# Fitting a minibinder to a nucleotidyltransferase domain

This site poses a problem of mixed chemistry: exposed hydrophobic side chains lie beside polar and acidic ones, and a binder must cover the former without leaving the latter short of partners. The target is a polymerase beta nucleotidyltransferase domain-containing protein from Gammaproteobacteria, and the binder is a helical protein of 93 residues.

Target sequence: MVFDQMIENIVSLAAKNDDIDALWLYGSRAQDREVASSDYDLAVAFKNFNLSPMNKLLRPNELAIDWADDLAVNTELISIVDINTVPIYLAFNIVEYGKVIYSSDTGREFKEQDRIYSRYEFDVKESENNE

Starting binder: SEFLEEMLEIAEALLEVAKSGDDKKMRVARNMLERLLERYPPNSPAHQRLLFQLGFLLAMAKRAIRGDPEERKKLKKAVEKFMEEVEKEMEKQ

This is the structural model for those sequences.
Amino acid sequence: MVFDQMIENIVSLAAKNDDIDALWLYGSRAQDREVASSDYDLAVAFKNFNLSPMNKLLRPNELAIDWADDLAVNTELISIVDINTVPIYLAFNIVEYGKVIYSSDTGREFKEQDRIYSRYEFDVKESENNE
Amino acid sequence: SEFLEEMLEIAEALLEVAKSGDDKKMRVARNMLERLLERYPPNSPAHQRLLFQLGFLLAMAKRAIRGDPEERKKLKKAVEKFMEEVEKEMEKQ
């Protein structure tokens, strides 16, 4: 297998999309635990927040389908989530153990990291206090 | 819960998309989901996870409407698995 050519192709697709401020790789491939058949687990910080809740929900999955088509791979190989809408424990794992593989250089990835750490710390404290 | 029951109704509409590729059934499913989101902002980890999975199913259904029999078969399998997860969550209540 060519050294991570798929990641290079994904980064190229992200750089062409004006609605993407940052892209994380997470899951097994970010933690060097992947096998050849492992999915590419991706998270996106989208630029446009002026969408209906329905369109925000659908946007990452529609992008995954579009990218799988562009890459000529099975749609199950590409998984994309929105960093702003995933459950907080997944968001924390993405920013803590994932890797930023694309940035539009707006600083958005650092803003999301700060938001997620603060929210995660609050949620952990609330869970401990209530239990 | 009413939330979980409505998710099953949406899933049943998506099964009809898998069978027929019918755009009308897709619009029914989308309308149901919009109403669900307006009434039930996700407030538990289980509900958030199921809603996330349902969004993926709707994106798959959009592909299935293109008429590719393989995409409809993939959608059917995914919806059936999702319904099992919802039913498991309902049994916890």
């Amino acid at each position: 297998m060519v050294f991570d050519q798929m990641i290079e192709n994904i980064v190229s697709l992200a750089a062409k999309n004006d609605d993407i401020d940052a892209l994380w790789l997470y899951g097994s491939r970010a933690q060097d635990r992947e096998v050849a058949s492992s999915d590419y687990d991706l998270a996106v910080a989208f630029k446009n927040f002026n969408l209906s809740p329905m369109n925000k929900l659908l946007r990452p999955n529609e992008l995954a389908i579009d990218w799988a088509d562009d890459l000529a791979v099975n749609t199950e190989l590409i998984s994309i989530v929105d960093i702003n809408t995933v459950p907080i424990y997944l968001a924390f794992n993405i920013v803590e153990y994932g890797k930023v593989i694309y940035s539009s250089d707006t600083g958005r990835e650092f803003k999301e990291q700060d938001r997620i750490y603060s929210r995660y710390e609050f949620d952990v404290k609330e869970s401990e206090n209530n239990e | 819960s009413e939330f979980l029951e409505e998710m099953l109704e949406i899933a049943e509409a998506l099964l009809e998309v898998a069978k027929s590729g019918d755009d009308k059934k897709m619009r029914v499913a989308r309308n149901m989901l919009e109403r669900l989101l307006e009434r039930y902002p996700p407030n538990s980890p289980a509900h958030q996870r199921l809603l996330f999975q349902l969004g993926f199913l709707l994106a798959m259904a959009k592909r299935a409407i293109r008429g590719d029999p393989e995409e409809r078969k993939k959608l059917k399998k995914a919806v059936e698995k999702f319904m099992e997860e919802v039913e498991k969550e309902m049994e916890k209540q």

All structures and outcomes here are computed, not measured. Each mutant is compared with the parent, the best design up to that point, and every edit is to the binder.

## The faces of binder helices 2 and 3

The first mutant pairs E6A, away from the interface, with L37N, where leucine grazes the target's Pro53 and Met54. It is predicted to weaken binding and is dropped. No reliable pose emerges, so neither edit can be singled out.

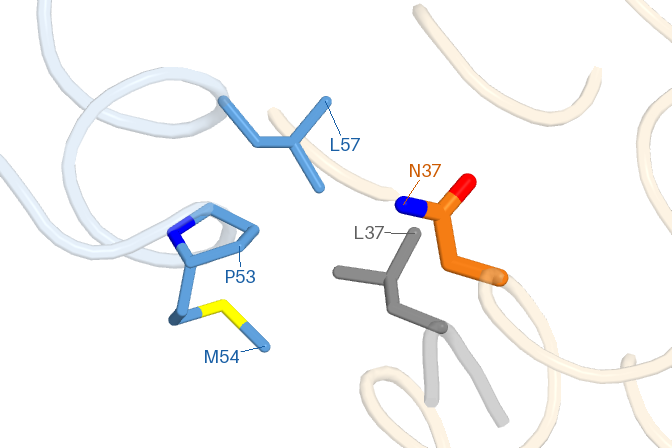
L37N near target Pro53, Met54 and Leu57, with the old side chain gray, the new one orange and target residues blue. Here and below, any dashes link polar atoms that lie close in one sampled model; the discussion ignores those that don't recur across predictions.

G55A and M60L change a glycine lying lightly against target Leu57, Leu58 and Asn61, and a methionine brushing target Ile65. The pair is predicted to strengthen binding and becomes the parent. Ala55 packs against both leucines, while Leu60 still only brushes Ile65. Alanine plausibly fills a small gap and steadies the helix, though the edits are not tested apart.

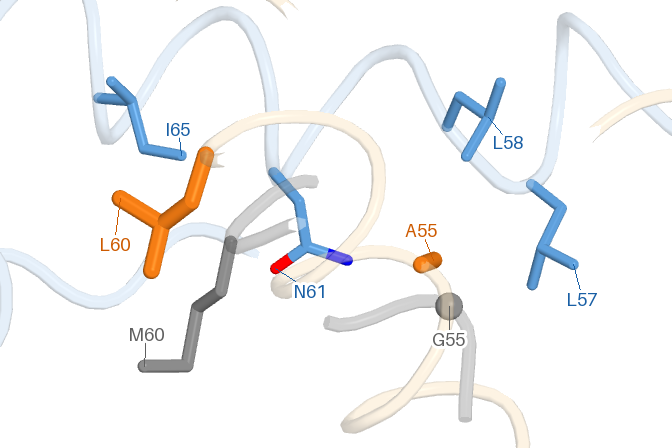
G55A and M60L with target Leu57, Leu58, Asn61 and Ile65.

Next come L33T, F52T, F56Q and A59S. Leu33 rests on target Met54, while the others meet target Asn61, Phe52 only faintly and Ala59 also reaching Ile65. Predicted binding is essentially unchanged, and the parent stays. Thr33 keeps its contact, Gln56 loosens, and Ser59 hydrogen-bonds to target Glu62. Binder Leu37 gains target Pro53, but binder Arg63 loses Ile65 and its salt bridge to Asp69, so gains and losses may cancel.

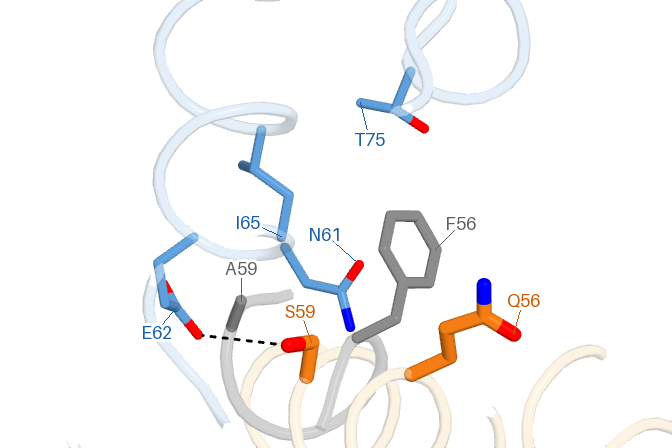
A59S and F56Q with target Asn61, Glu62, Ile65 and Thr75.

L33E, E34D and L37F alter residues around target Met54 and Leu57, and A59M enlarges the alanine against target Asn61 and Ile65. This mutant is predicted to weaken binding greatly, and its placement is uncertain. Charge against a hydrophobic patch and crowding by larger side chains are both possible causes.

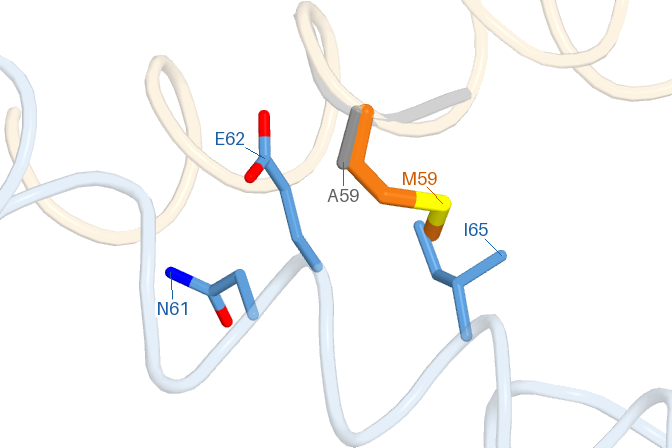
A59M, overlaid on the parent's pose, with target Asn61, Glu62 and Ile65.

Another mutant combines R30T, F52V, F56M and A59I. Arg30 skims target Met54, Asn55, Leu58 and Glu62, and the other three gather around target Asn61. Binding is predicted to weaken, with no dependable pose. Position 59 may have room for serine but not isoleucine or methionine, although the accompanying edits cloud that inference.

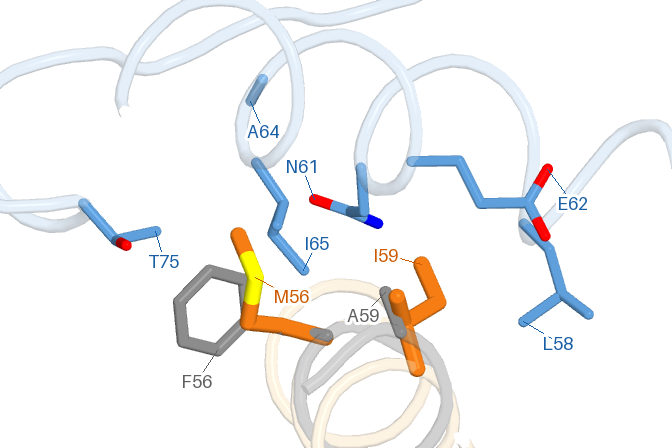
A59I and F56M with target Asn61, Glu62, Ile65 and Thr75.

R30K, L37V, L51K and K62P follow. Leu37 packs against target Met54 and Leu57, while Arg30, Leu51 and Lys62 lightly touch target Met54, Leu57 and Glu62, respectively. The set is predicted to weaken binding sharply, and the binder finds no convincing position. Proline lacks a backbone NH and could disrupt helix 3, making it one suspect.

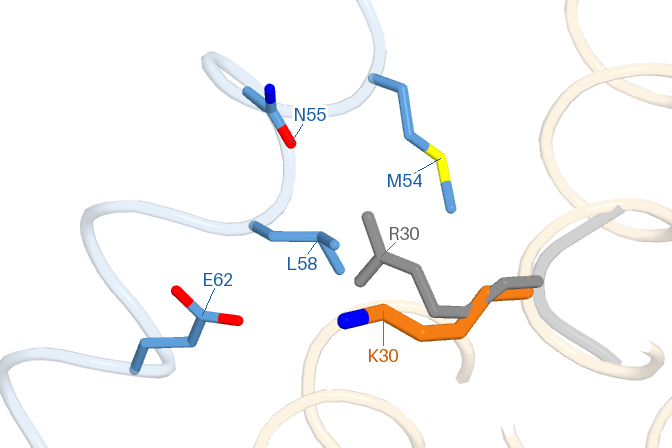
R30K, overlaid on the parent's pose, with target Met54, Asn55, Leu58 and Glu62.

E34D, L37Y, L51V and L60E change three residues facing target Met54 or Leu57 and one grazing target Ile65. A large weakening of binding is predicted, again without a trustworthy pose. Tyrosine may be too bulky at 37, and glutamate is a poor partner for isoleucine.

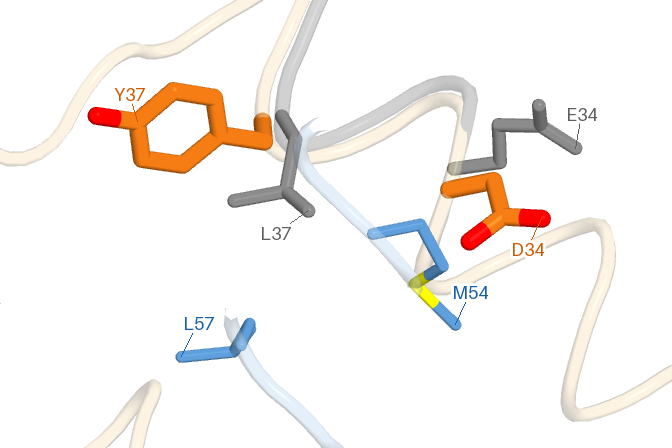
L37Y and E34D, overlaid on the parent's pose, with target Met54 and Leu57.

## The start of binder helix 3 and its neighbors

L37N returns, replacing the leucine on target Met54 and Leu57, now with Q48D at a glutamine with no lasting target contact. This mutant is predicted to strengthen binding greatly and becomes the parent. Asn37 only grazes Leu57, but Asp48 packs against target Pro87 and Tyr89 and hydrogen-bonds to the tyrosine. Binder Pro42 and Pro45 settle on Pro87 and Tyr89, respectively, and binder Leu33 reaches Leu57. This added patch probably explains the gain, though Q48D is never tested alone.

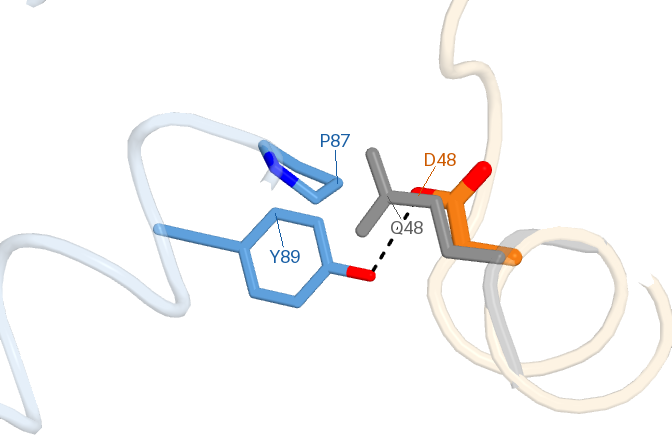
Q48D with target Pro87 and Tyr89, with the previous binder overlaid on the new pose.

R30L, P42A, D48E and L60M alter contacts with target Met54, Pro87, Tyr89 and Ile65, in that order. Together they are predicted to weaken binding severely, leaving the pose unresolved. Glutamate keeps the charge at 48, but its extra length may misplace the hydrogen bond; the other edits could matter as much.

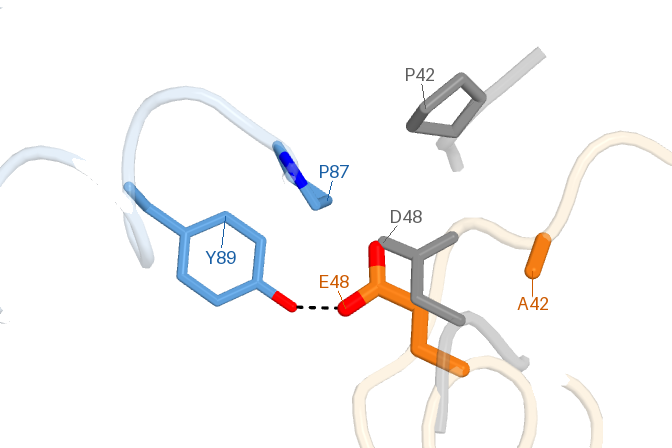
D48E and P42A with target Pro87 and Tyr89.

P42I alone replaces the loop proline packed against target Pro87. It is predicted to weaken binding. Ile42 merely skims target Thr85 and Pro87, binder Phe52 leaves Pro87 and Leu90, and binder Leu33 leaves Leu57. Binder Arg30 gains a hydrogen bond to target Asn55, apparently too little to compensate. Proline's rigidity may position the surrounding residues.

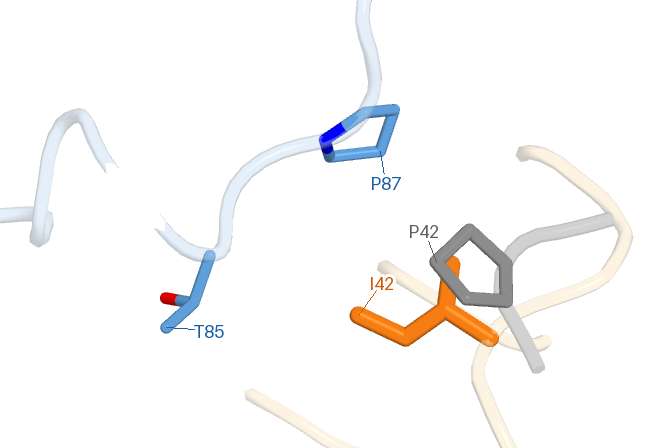
P42I with target Thr85 and Pro87.

P45L changes the proline lying on target Tyr89. The prediction is weaker binding. Leucine still packs there, but binder Asp48 loses its hydrogen bond, and binder Phe52 trades target Pro87 and Leu90 for Val81. Even with Arg30 bonding to target Asn55, the larger side chain seems to disturb the fit.

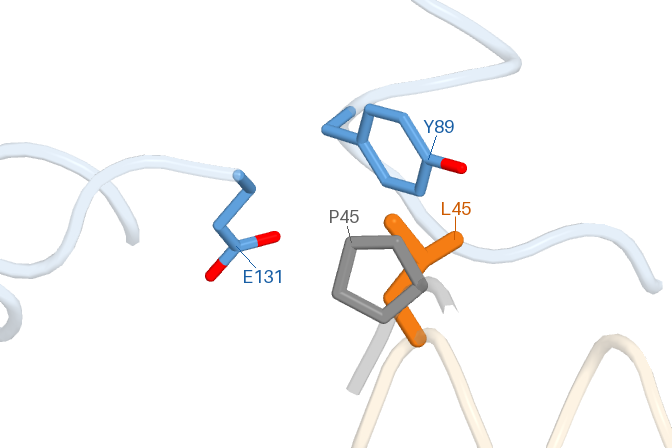
P45L with target Tyr89 and Glu131.

## The center of the interface

L58F and L60M replace leucines packed against the target's Leu58 and Ile65, respectively. The pair is predicted to weaken binding substantially and gives no credible pose. Since the starting design accommodates Met60, crowding by the phenylalanine is the likelier cause.

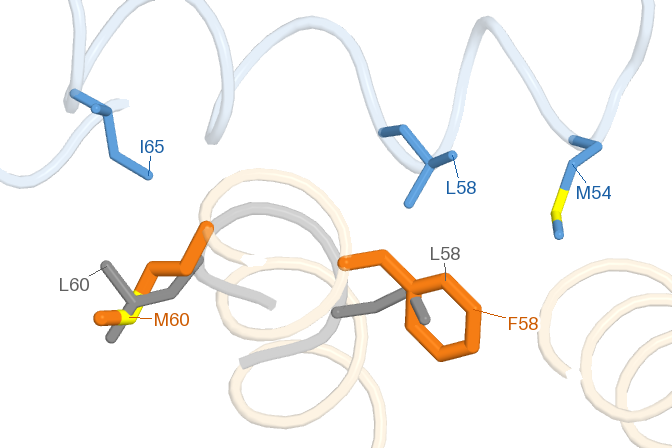
L58F and L60M with target Met54, Leu58 and Ile65.

F56L changes only the ring spanning target Asn61, Ile65 and Thr75. Binding is predicted to weaken greatly, with no settled placement. Leucine may not cover the same breadth. Glutamine was tolerated here amid other edits in an earlier parent, so the need for a ring may depend on context.

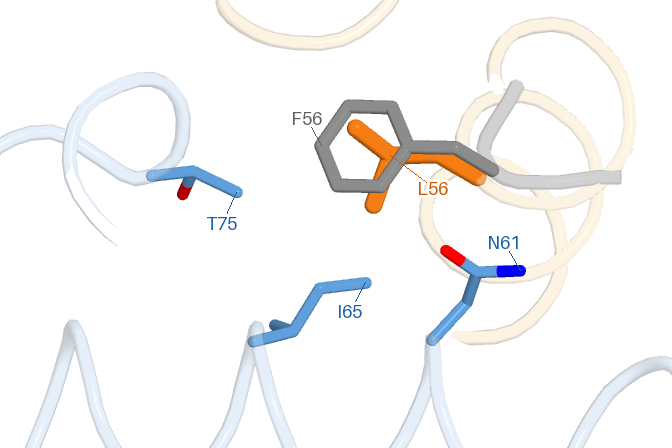
F56L with target Asn61, Ile65 and Thr75.

L33K substitutes for the leucine covering target Met54 and Leu57. It is predicted to weaken binding drastically, and no pose is well supported. Burying a charge here is probably costly, which fits the earlier results with glutamate and uncharged threonine.

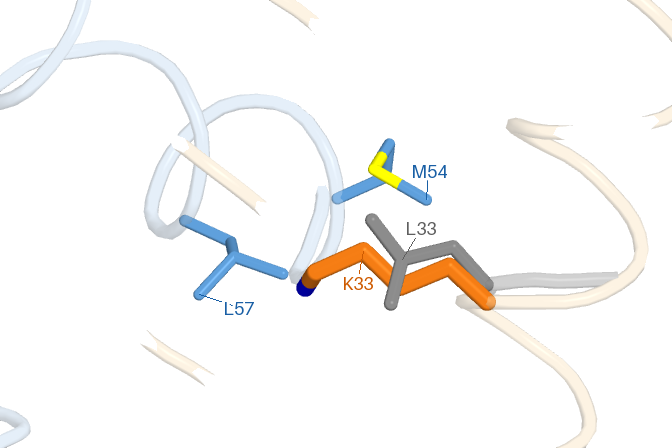
L33K, overlaid on the parent's pose, with target Met54 and Leu57.

R63Y replaces an arginine that packs on target Ile65 and forms salt bridges with target Asp66 and Asp69. Much weaker binding is predicted. Tyrosine packs against Ile65 and Asp69 and hydrogen-bonds to Asp66, but cannot balance their acidic neighborhood's charge, the likely problem. Distant contacts also shift: binder Leu33 and Pro42 lose packing, and Asp48 loses its hydrogen bond.

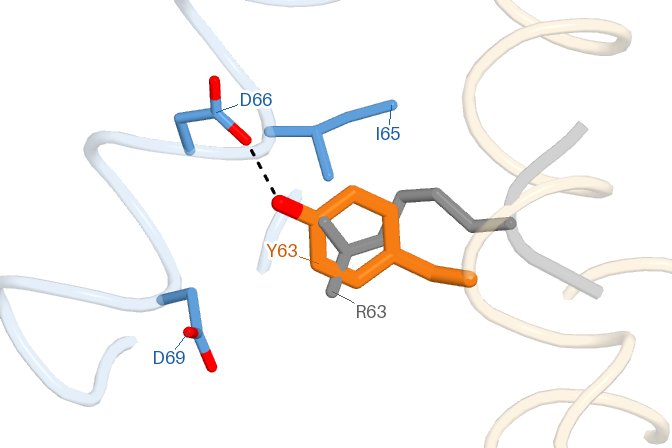
R63Y with target Ile65, Asp66 and Asp69.

E34G and F56A remove a side chain resting on target Met54 and the ring over target Asn61, Ile65 and Thr75. The mutant is predicted to weaken binding heavily and has no reliable pose. Given F56L, losing the ring could suffice, and glycine may also loosen helix 2.

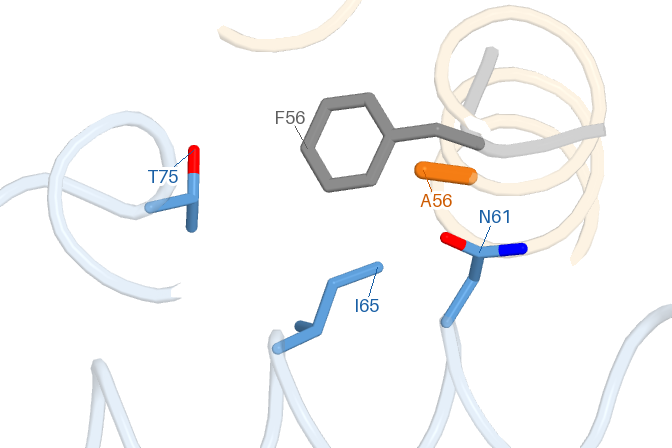
F56A with target Asn61, Ile65 and Thr75.

## The margins of the interface

Q53K changes a residue with no persistent target contact. It is predicted to strengthen binding and is carried forward. Lys53 makes no steady contact either, so the contacts do not explain the gain.

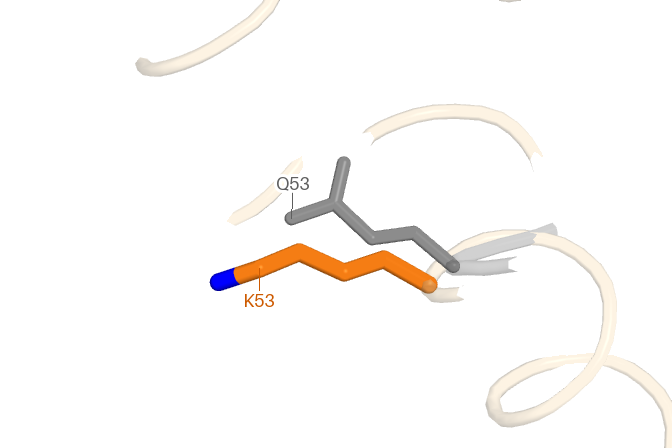
Q53K, with no target residue near enough to show.

E9R and H47V, both off the interface, join F52M, where the ring packs on target Pro87 and Leu90, and A78L, where alanine grazes target Glu76. This mutant is predicted to strengthen binding and becomes the parent. Arg9 and Val47 stay clear of the target, Met52 keeps the ring's partners, and Leu78 packs against Glu76. Elsewhere, binder Asn37 gains packing on target Leu57, while binder Pro42 leaves Pro87. The longer reach at 78 may help, but no edit is isolated.

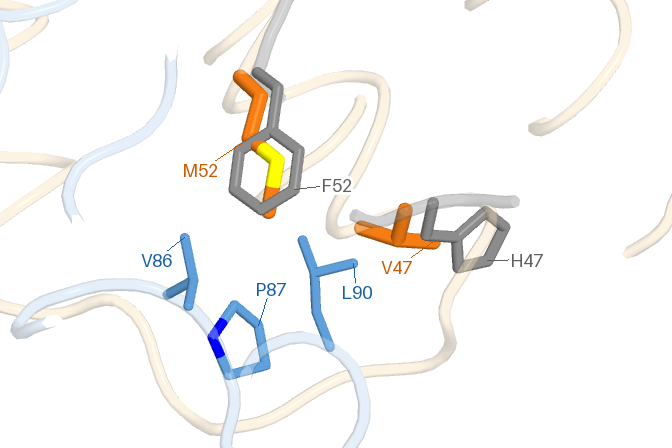
F52M and H47V with target Val86, Pro87 and Leu90.

## What this target wants

The best design carries E9R, L37N, H47V, Q48D, F52M, Q53K, G55A, M60L and A78L. It is predicted to bind far more strongly than the starting binder, with a confidently modelled interface.

Final binder: SEFLEEMLRIAEALLEVAKSGDDKKMRVARNMLERLNERYPPNSPAVDRLLMKLAFLLALAKRAIRGDPEERKKLKKLVEKFMEEVEKEMEKQ

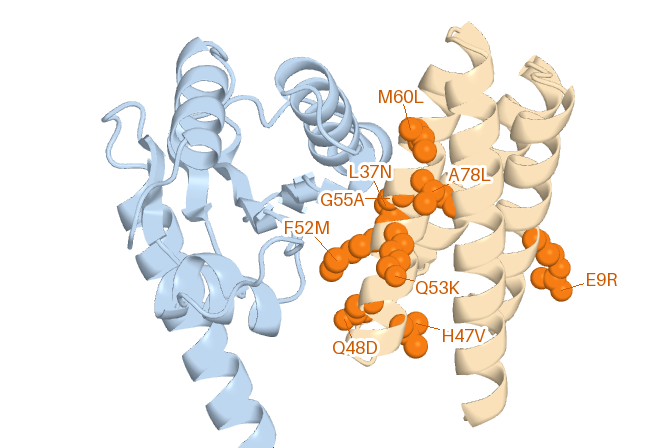
The final complex, with the target pale blue, the binder pale orange and side chains changed from the start as orange spheres.

The predictions favor uncharged, modestly sized side chains on the target's Met54, Leu57 and Leu58, supplied by binder Leu33, Ala55 and Leu58, with Asn37 at the edge. Over target Asn61 and Ile65, they favor a broad Phe56 beside a small residue at 59 and Leu60. Target Glu62 and Asp66 are matched by positive charge from binder Lys62 and Arg63.

Around target Pro87, Tyr89 and Leu90, the favored arrangement is binder Pro45, a short hydrogen-bond acceptor at 48 and a hydrophobic residue at 52, with Pro42 in the nearby loop.

Single edits argue against lysine at 33, leucine at 56, tyrosine at 63 and larger aliphatic replacements for either proline. Combined edits suggest, less firmly, avoiding bulk at 37, 58 and 59 and proline in the middle of helix 3.